Fitting a nanobody to a helical face of a Streptococcus ArsC/Spx/MgsR family protein

The site we looked at poses a mixed chemical problem. Helices present greasy patches that call for snug, water-shedding side chains, while acidic and polar groups sit close by and ask for hydrogen bonds or positive charge. A binder has to serve both at once. Ours was a nanobody, altered step by step, with each variant compared with the best design so far. Everything reported is a computed shift in binding, taken from modelled structures and not measured at the bench, so whether any of these designs really binds is unknown.

The target, an ArsC/Spx/MgsR family protein from Streptococcus, has this sequence: MSKEDTQVIDALYSEKNDLTIYHNQSCSKSLAVLELLREAGYEPRVINYLTETPSPAELASLGLNAKDLLRRTDQLYTDLELSDDLSDQEIFTLLAEHPSLIERPIVVYKGQALICRPPERVWELVQKK
The nanobody we started from has this one: EVQLVESGGGVVQPGGSLRLSCAASGSSFIPLAMAWYRQAPGKQRELVALIFFLGRTKSADSVKGRFTISRVNAKDTVYLQMNSLRPEDTALYYCYMLVWEDDSFHSYWGQGTLVTVSS

In silico complex, binder last:
Amino acid sequence: MSKEDTQVIDALYSEKNDLTIYHNQSCSKSLAVLELLREAGYEPRVINYLTETPSPAELASLGLNAKDLLRRTDQLYTDLELSDDLSDQEIFTLLAEHPSLIERPIVVYKGQALICRPPERVWELVQKK
Amino acid sequence: EVQLVESGGGVVQPGGSLRLSCAASGSSFIPLAMAWYRQAPGKQRELVALIFFLGRTKSADSVKGRFTISRVNAKDTVYLQMNSLRPEDTALYYCYMLVWEDDSFHSYWGQGTLVTVSS
């Protein structure tokens, strides 16, 4: 990995310095994380990813494992009869087309993203005030 | 495989302007960031300006207020608008792109376009 690659990757992670949650109002774990953050005195930017769906590039920019982002237990996943051999690009494209397949909640803070399942994992990323 | 093609370099007087373009082509990829680097004779290659796919930009302190990086979302093309050029901006300018490909970060470089600022 070149010096230039490291420089850009580090900048990519630091670009996400605002506290953001990719949120689903119908998901108990997503609600719990949002409440934990608010009780600790944070006001995250809330993205309803079902209506403000991230692009494949946005999903890739999170730096998370594409396989971890894909909800394989969802009935839509089963109905699509997808290959187990999907590339990262295929996964991100699929998630952008079918946002119900996105695992949630995703919290982004200071250039790092984390899927907060269970909700208490949010404290691995965000300091409790 | 991605290829980057730069254009827009040339000779310009101090105080002048140039606009560099970089077009990306190739097979399917997910672009994460694009950037301009430059290398003057006898110096190390340095970051000039960076644009993330989500639209935020960063610039080196030496070019802030003079250079602007921008991107056209419908095309994989990045621009560097260079205003108020100085002799110290003379360098070979390289386009750079970071992508997510094959479960990892990959980078691609253009061949470079020469910018010369002189009387």
């Amino acid at each position: 990995m070149s010096k230039e690659d490291t420089q850009v990757i580090d900048a990519l992670y630091s670009e996400k310095n605002d506290l953001t949650i990719y949120h689903n109002q119908s998901c108990s774990k997503s609600l719990a994380v949002l409440e934990l953050l608010r009780e600790a005195g944070y006001e995250p930017r809330v993205i309803n990813y079902l209506t403000e769906t991230p692009s494949p590039a946005e999903l890739a920019s999170l730096g998370l494992n594409a396989k971890d982002l894909l909800r394989r237990t969802d009935q839509l996943y089963t109905d699509l009869e997808l290959s187990d051999d999907l590339s990262d690009q295929e996964i991100f494209t699929l998630l952008a087309e079918h946002p119900s397949l996105i695992e949630r909640p995703i919290v982004v803070y200071k250039g790092q993203a984390l899927i907060c399942r269970p909700p208490e994992r949010v404290w691995e990323l965000v300091q409790k005030k | 495989e991605v290829q980057l093609v730069e254009s827009g370099g040339g000779v310009v007087q101090p105080g002048g302007s140039l606009r560099l373009s970089c077009a990306a082509s190739g097979s399917s990829f997910i672009p994460l960031a694009m950037a301009w680097y430059r290398q003057a004779p006898g110096k190390q290659r340095e970051l000039v300006a960076l644009i993330f796919f989500l639209g935020r930009t960063k610039s080196a302190d030496s070019v802030k207020g003079r250079f602007t990086i921008s991107r056209v979302n419908a095309k994989d093309t990045v621009y560097l608008q260079m205003n108020s050029l100085r002799p110290e901006d003379t360098a070979l300018y390289y386009c750079y792109m970071l992508v997510w490909e094959d479960d990892s970060f990959h980078s691609y470089w253009g061949q470079g376009t020469l910018v010369t600022v002189s009387s």

Numbering simply runs along each chain. In the starting model, the binder's CDR1 placed I30 and L32 around the target's A60. CDR2 set F52 against A11, L12 and E15, with R56 in a salt bridge to E15. In CDR3, L98 packed on V8 and I9, F105 on I9 and Y13, and Y96 hydrogen-bonded to D5. From the framework, R45 paired with the target's E4.

We began in CDR3 with W100Y. The tryptophan had packed on the target's F92. Introduced into the binder, W100Y gave a predicted affinity that was conserved, so the best design so far stayed as it was. Y100 still packed on F92, added A60 and D88, and hydrogen-bonded to D88. Perhaps that polar contact made up for the smaller ring.

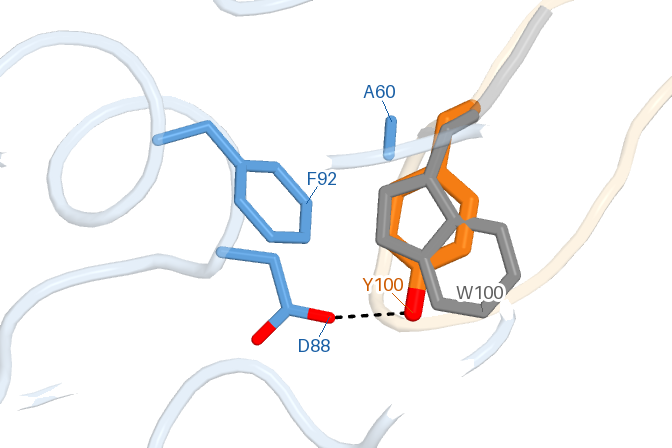
The W100Y mutation, old side chain gray and new one orange, with target residues A60, D88 and F92 in blue. Dashes in these pictures mark polar contacts in a single prediction; the text follows the consensus of the predictions, so the two can differ.

Next came D103N, also in CDR3, where the aspartate had made only slight contact with the target's D88. The D103N variant's predicted grip on the target was no tighter or looser than before, and it was not carried forward. N103 packed on N65, its side chain hydrogen-bonded to the backbone of A66, and its own backbone hydrogen-bonded to D88. Those extra contacts did not show up as a predicted gain, and the model doesn't say why.

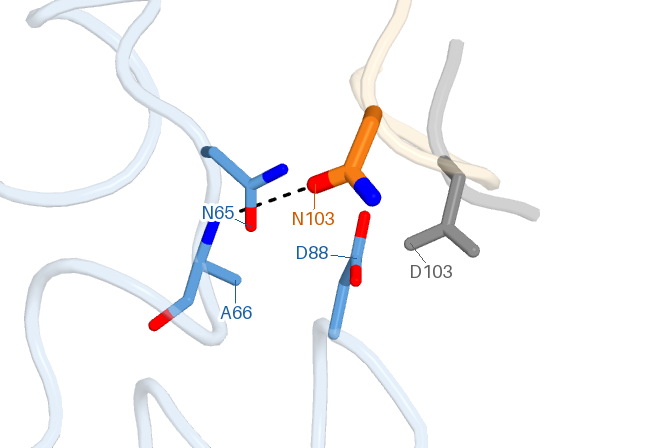
The D103N mutation, with target residues N65, A66 and D88.

A change was then made in CDR1: S28N. The serine had only grazed the target's Q89. The predicted outcome for binding was no change, and S28 was kept. N28 held no steady contact with the target, which fits a position at the edge of the interface.

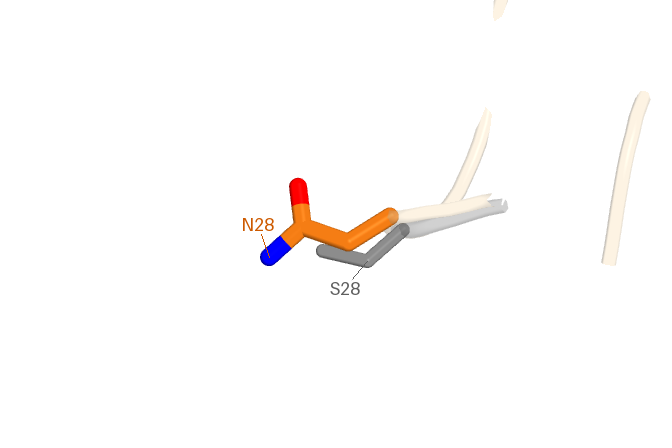
The S28N mutation, with the old binder laid onto the new pose; no target residue is close enough to be drawn.

The next variant carried two CDR3 mutations, Y96F and F105L. Y96 had hydrogen-bonded to D5 and packed on V8; F105 had packed on I9 and Y13. The predicted outcome for engagement of the target was a loss, and the variant was set aside. Its modelled complex was too uncertain to read contacts from. Y96F removes the hydroxyl that could reach D5, and F105L removes an aromatic ring, but the pair can't tell us which mattered.

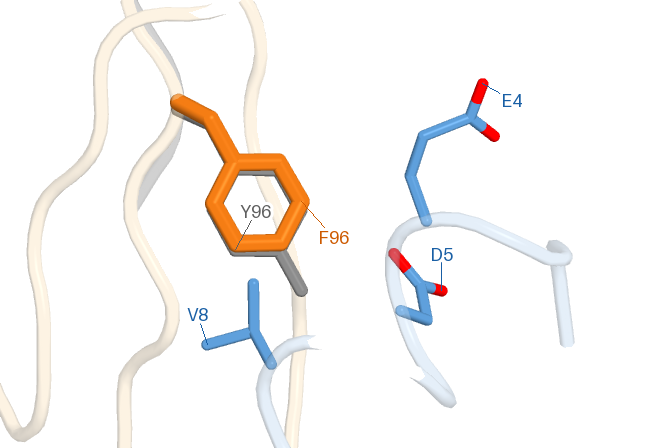
The Y96F mutation, with target residues E4, D5 and V8.

In CDR2 we then had F52L together with R56G. F52 had packed on A11, L12 and E15, and R56 had both packed on E15 and formed a salt bridge with it. For this pair, binding was predicted to go up, and it became the best design so far. L52 kept all three of the phenylalanine's neighbours, while G56 hardly met E15. Losing a salt bridge would not normally look helpful, and the contacts don't explain the gain or say which mutation brought it.

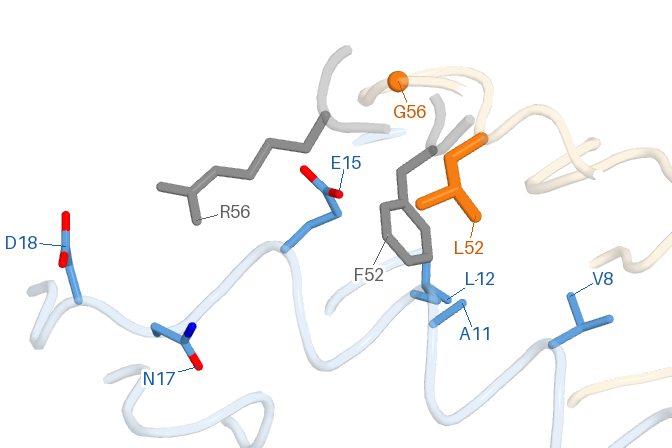
The F52L and R56G mutations, with target residues V8, A11, L12, E15, N17 and D18.

With that new background in place, S28N came round again; S28 was still only brushing Q89. The complex between the target and the S28N variant was predicted to bind as tightly as the best design so far, which therefore stood. This time the backbone of N28 hydrogen-bonded to Q89. A backbone contact depends little on which side chain is attached, which may be why the swap was neutral.

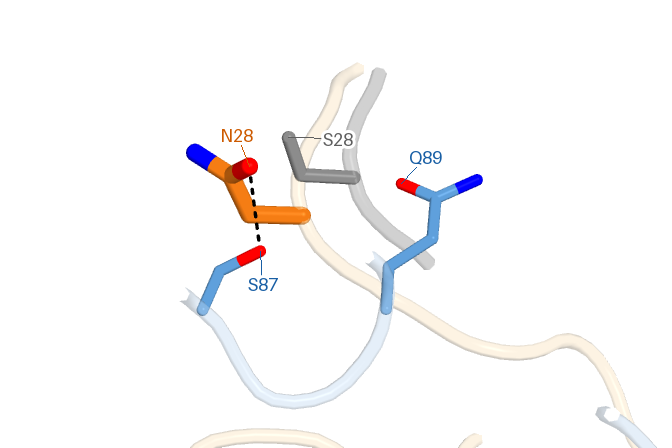
The S28N mutation in the newer background, with target residues S87 and Q89.

Back in CDR3, the next variant paired D102G with D103N. The backbone of D102 had hydrogen-bonded to D88. D103 now hydrogen-bonded to N65 and to the backbone of A66, and its backbone also met D88, but its negative charge lay near that of D88. Introduced together, the two mutations gave a predicted affinity that was improved, and both were carried forward. G102 and N103 kept their backbone hydrogen bonds to D88, and N103 still packed on N65, though its side-chain hydrogen bonds were gone. Less negative charge beside D88 is a plausible reason. D103N alone had been neutral, but in an earlier background, so the credit stays with the pair.

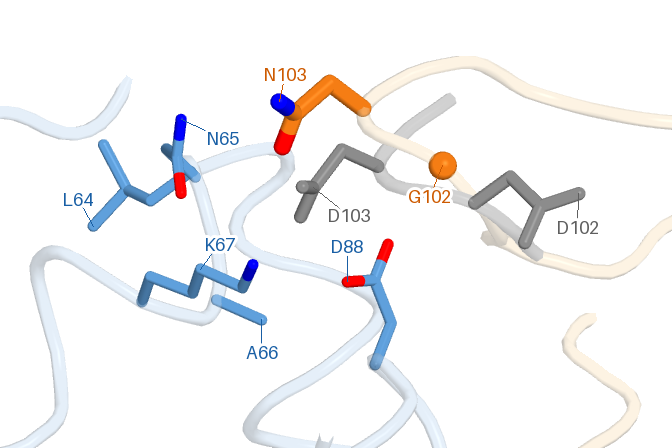
The D102G and D103N mutations, with target residues L64, N65, A66, K67 and D88.

Then L52I, in CDR2, where L52 was packing on A11, L12 and E15. The L52I variant's predicted grip on the target was looser than before, and L52 stayed. I52 touched the same three residues, and the backbone of G56 even gained a hydrogen bond to E15. Leucine and isoleucine are equally greasy and equal in size, so the difference may lie in shape: isoleucine branches closer to the backbone.

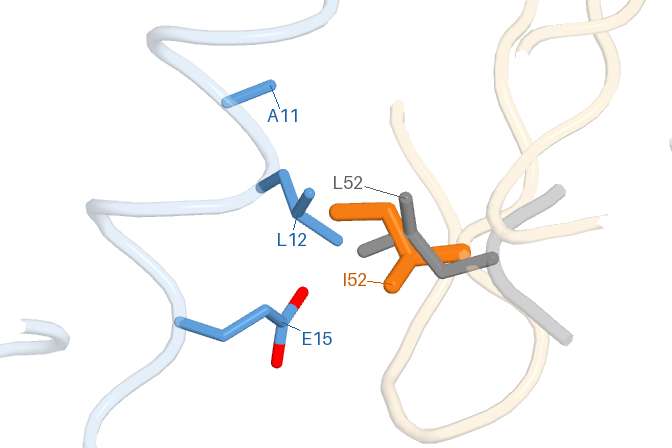
The L52I mutation, with target residues A11, L12 and E15.

A change was made at the middle of the CDR3 contact: L98S. L98 had packed on V8 and I9. The predicted outcome for binding was a steep decline, and L98 was retained. No dependable pose came out of the model. The likely reason is that serine is small and polar, a poor partner for two greasy side chains.

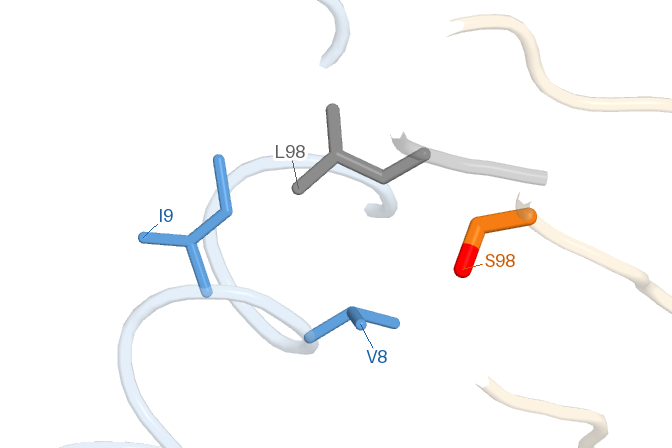
The L98S mutation, with target residues V8 and I9.

L52 was tested once more, this time as L52M, from the same packing on A11, L12 and E15. The predicted outcome for engagement of the target was a loss, so leucine remained. M52 kept those three contacts and L32 gained L12, but L98 lost I9 and F105 lost L12. Methionine is longer and more flexible than leucine, and may have disturbed its neighbours' packing.

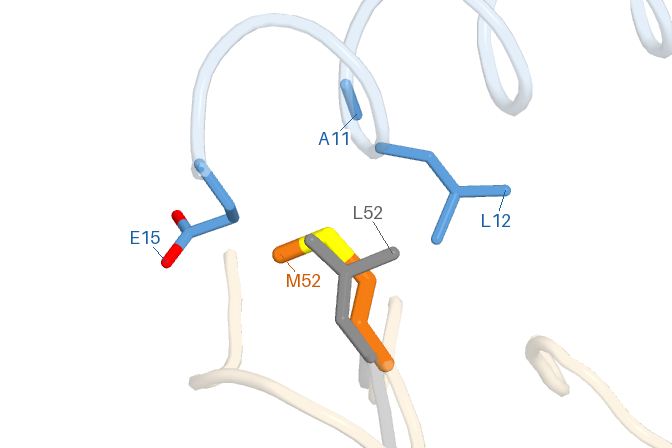
The L52M mutation, with target residues A11, L12 and E15.

On to CDR1 and L32A. L32 had packed on A60 and S61. Binding was predicted to go down, and the mutation was dropped. The whole pose shifted: A32 made only glancing contact with L12, and I30 lost A57, Q89 and F92. Alanine probably leaves too little side chain to fill the space.

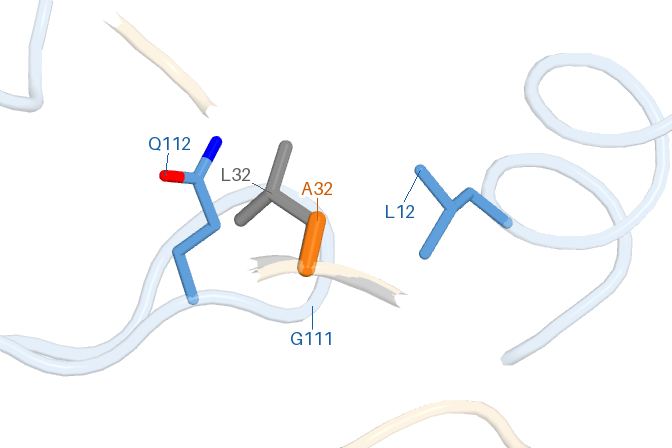
The L32A mutation, with the old binder laid onto the new pose and target residues L12, G111 and Q112.

The next variant combined Y96W with F105N. Y96 was holding D5 by a hydrogen bond and packing on V8, while F105 packed on I9, L12 and Y13. The complex between the target and this variant was predicted to bind far less tightly than the best design so far, which was left unchanged. Again the contacts could not be read with confidence. Asparagine is a polar replacement for a ring among greasy neighbours, which may have hurt, but Y96W changed too, so the blame is shared.

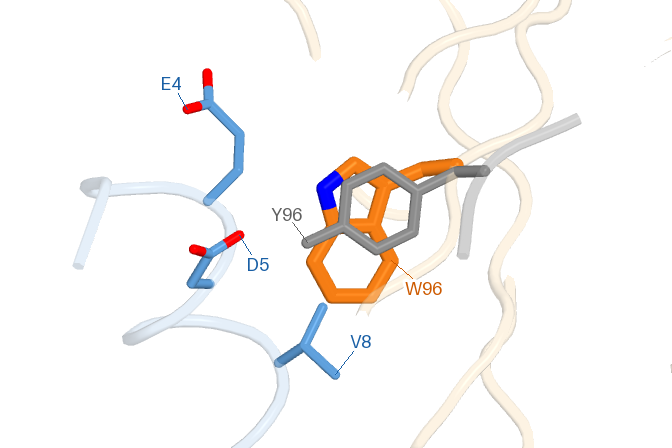
The Y96W mutation, with target residues E4, D5 and V8.

Two arginines followed, I30R and Y96R. I30 had packed on P56, A57, A60, Q89 and F92; Y96 had its usual contacts with D5 and V8. Introduced into the binder, the pair gave a predicted affinity that was badly compromised, and neither was kept. The model offered no trustworthy pose. A charged side chain at 30 would sit poorly against so greasy a surface, though the pair doesn't isolate that effect.

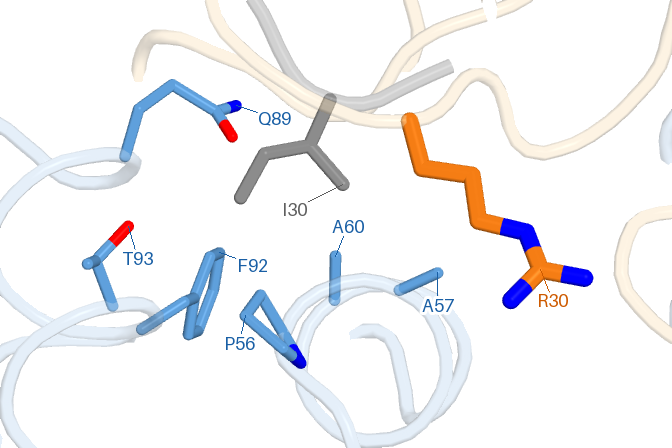
The I30R mutation, with the variant laid onto the earlier design's pose and target residues P56, A57, A60, Q89, F92 and T93.

A gentler test of the same CDR1 position was I30V, starting from those five contacts. The I30V variant's predicted grip on the target was looser than before, so I30 remained. V30 kept A57, A60 and Q89 but lost P56 and F92. Valine is one carbon smaller, and that missing reach is the likely reason.

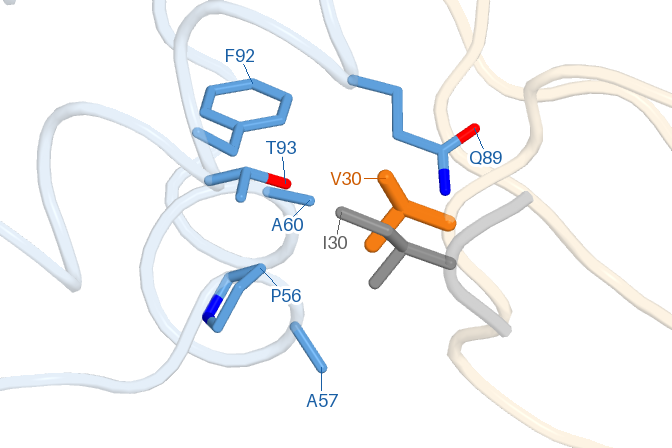
The I30V mutation, with target residues P56, A57, A60, Q89, F92 and T93.

Next door, a change was made at P31: P31Y. The proline had come only marginally near A57. The predicted outcome for binding was a decline, and P31 was kept. Y31 was no closer to A57. L32 gained L12 and F53 gained A57, while L54 lost A57. These small trades don't explain the result.

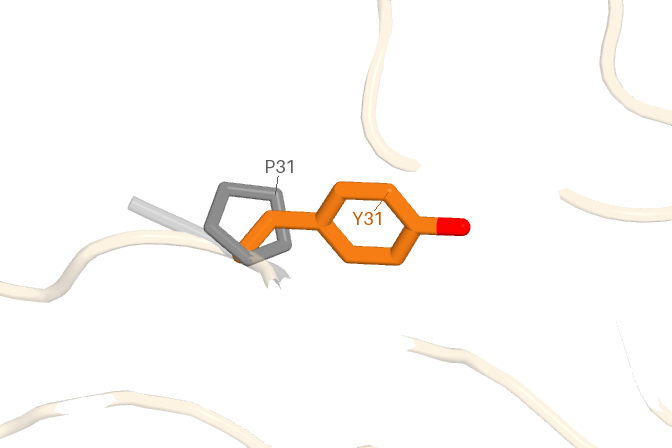
The P31Y mutation; no target residue is close enough to be drawn.

Finally we returned to position 100 with W100L. In this background W100 packed on A60, G63, L64 and F92, and its side chain hydrogen-bonded to the backbone of L64. The predicted outcome for engagement of the target was a large improvement, and W100L was carried forward. L100 packed on D88, Q89 and F92, and G102 and D88 joined backbone to backbone. L32 moved from A60 and S61 to L12 and A57, and I30 gave up F92. A compact, greasy side chain may suit this spot better than a bulky ring, which would also fit tyrosine having been no better than tryptophan.

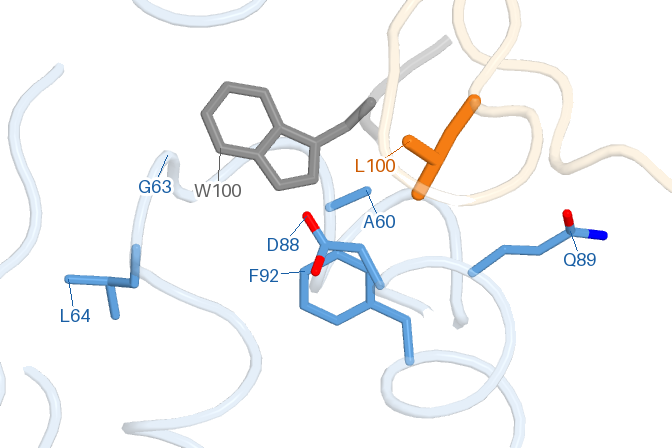
The W100L mutation, with target residues A60, G63, L64, D88, Q89 and F92.

That last variant is the best overall, predicted to bind far more tightly than the start. It carries F52L, R56G, W100L, D102G and D103N: EVQLVESGGGVVQPGGSLRLSCAASGSSFIPLAMAWYRQAPGKQRELVALILFLGGTKSADSVKGRFTISRVNAKDTVYLQMNSLRPEDTALYYCYMLVLEGNSFHSYWGQGTLVTVSS

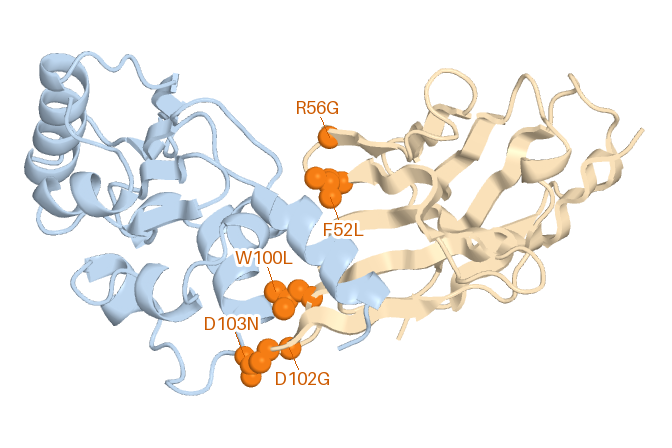
The whole final complex, target pale blue and binder pale orange, with the side chains that differ from the start as orange spheres.

So what does this target want from a binder? The predictions favor well-fitted greasy side chains along the helices: leucine at 98 against V8 and I9, leucine at 52 against A11 and L12, isoleucine at 30 by P56 and A57, and leucine at 32 by L12 and A57. Trimming 30 or 32 cost predicted affinity, as did reshaping 52. At 100, leucine was favored over tryptophan. Y96, facing D5 and V8, and F105, facing I9 and Y13, look worth keeping, but they were never tested singly. Near D88, glycine at 102 with asparagine at 103 was favored over two aspartates, as a pair. The salt bridge from R56 to E15 seems dispensable, at least when F52L comes with it. P31 is best left alone, and S28 tolerates asparagine. R45 and Y37 meet E4 in the final model, but neither was varied. Above all, avoid a small polar residue at 98, and be wary of polar or charged ones at 105 and 30.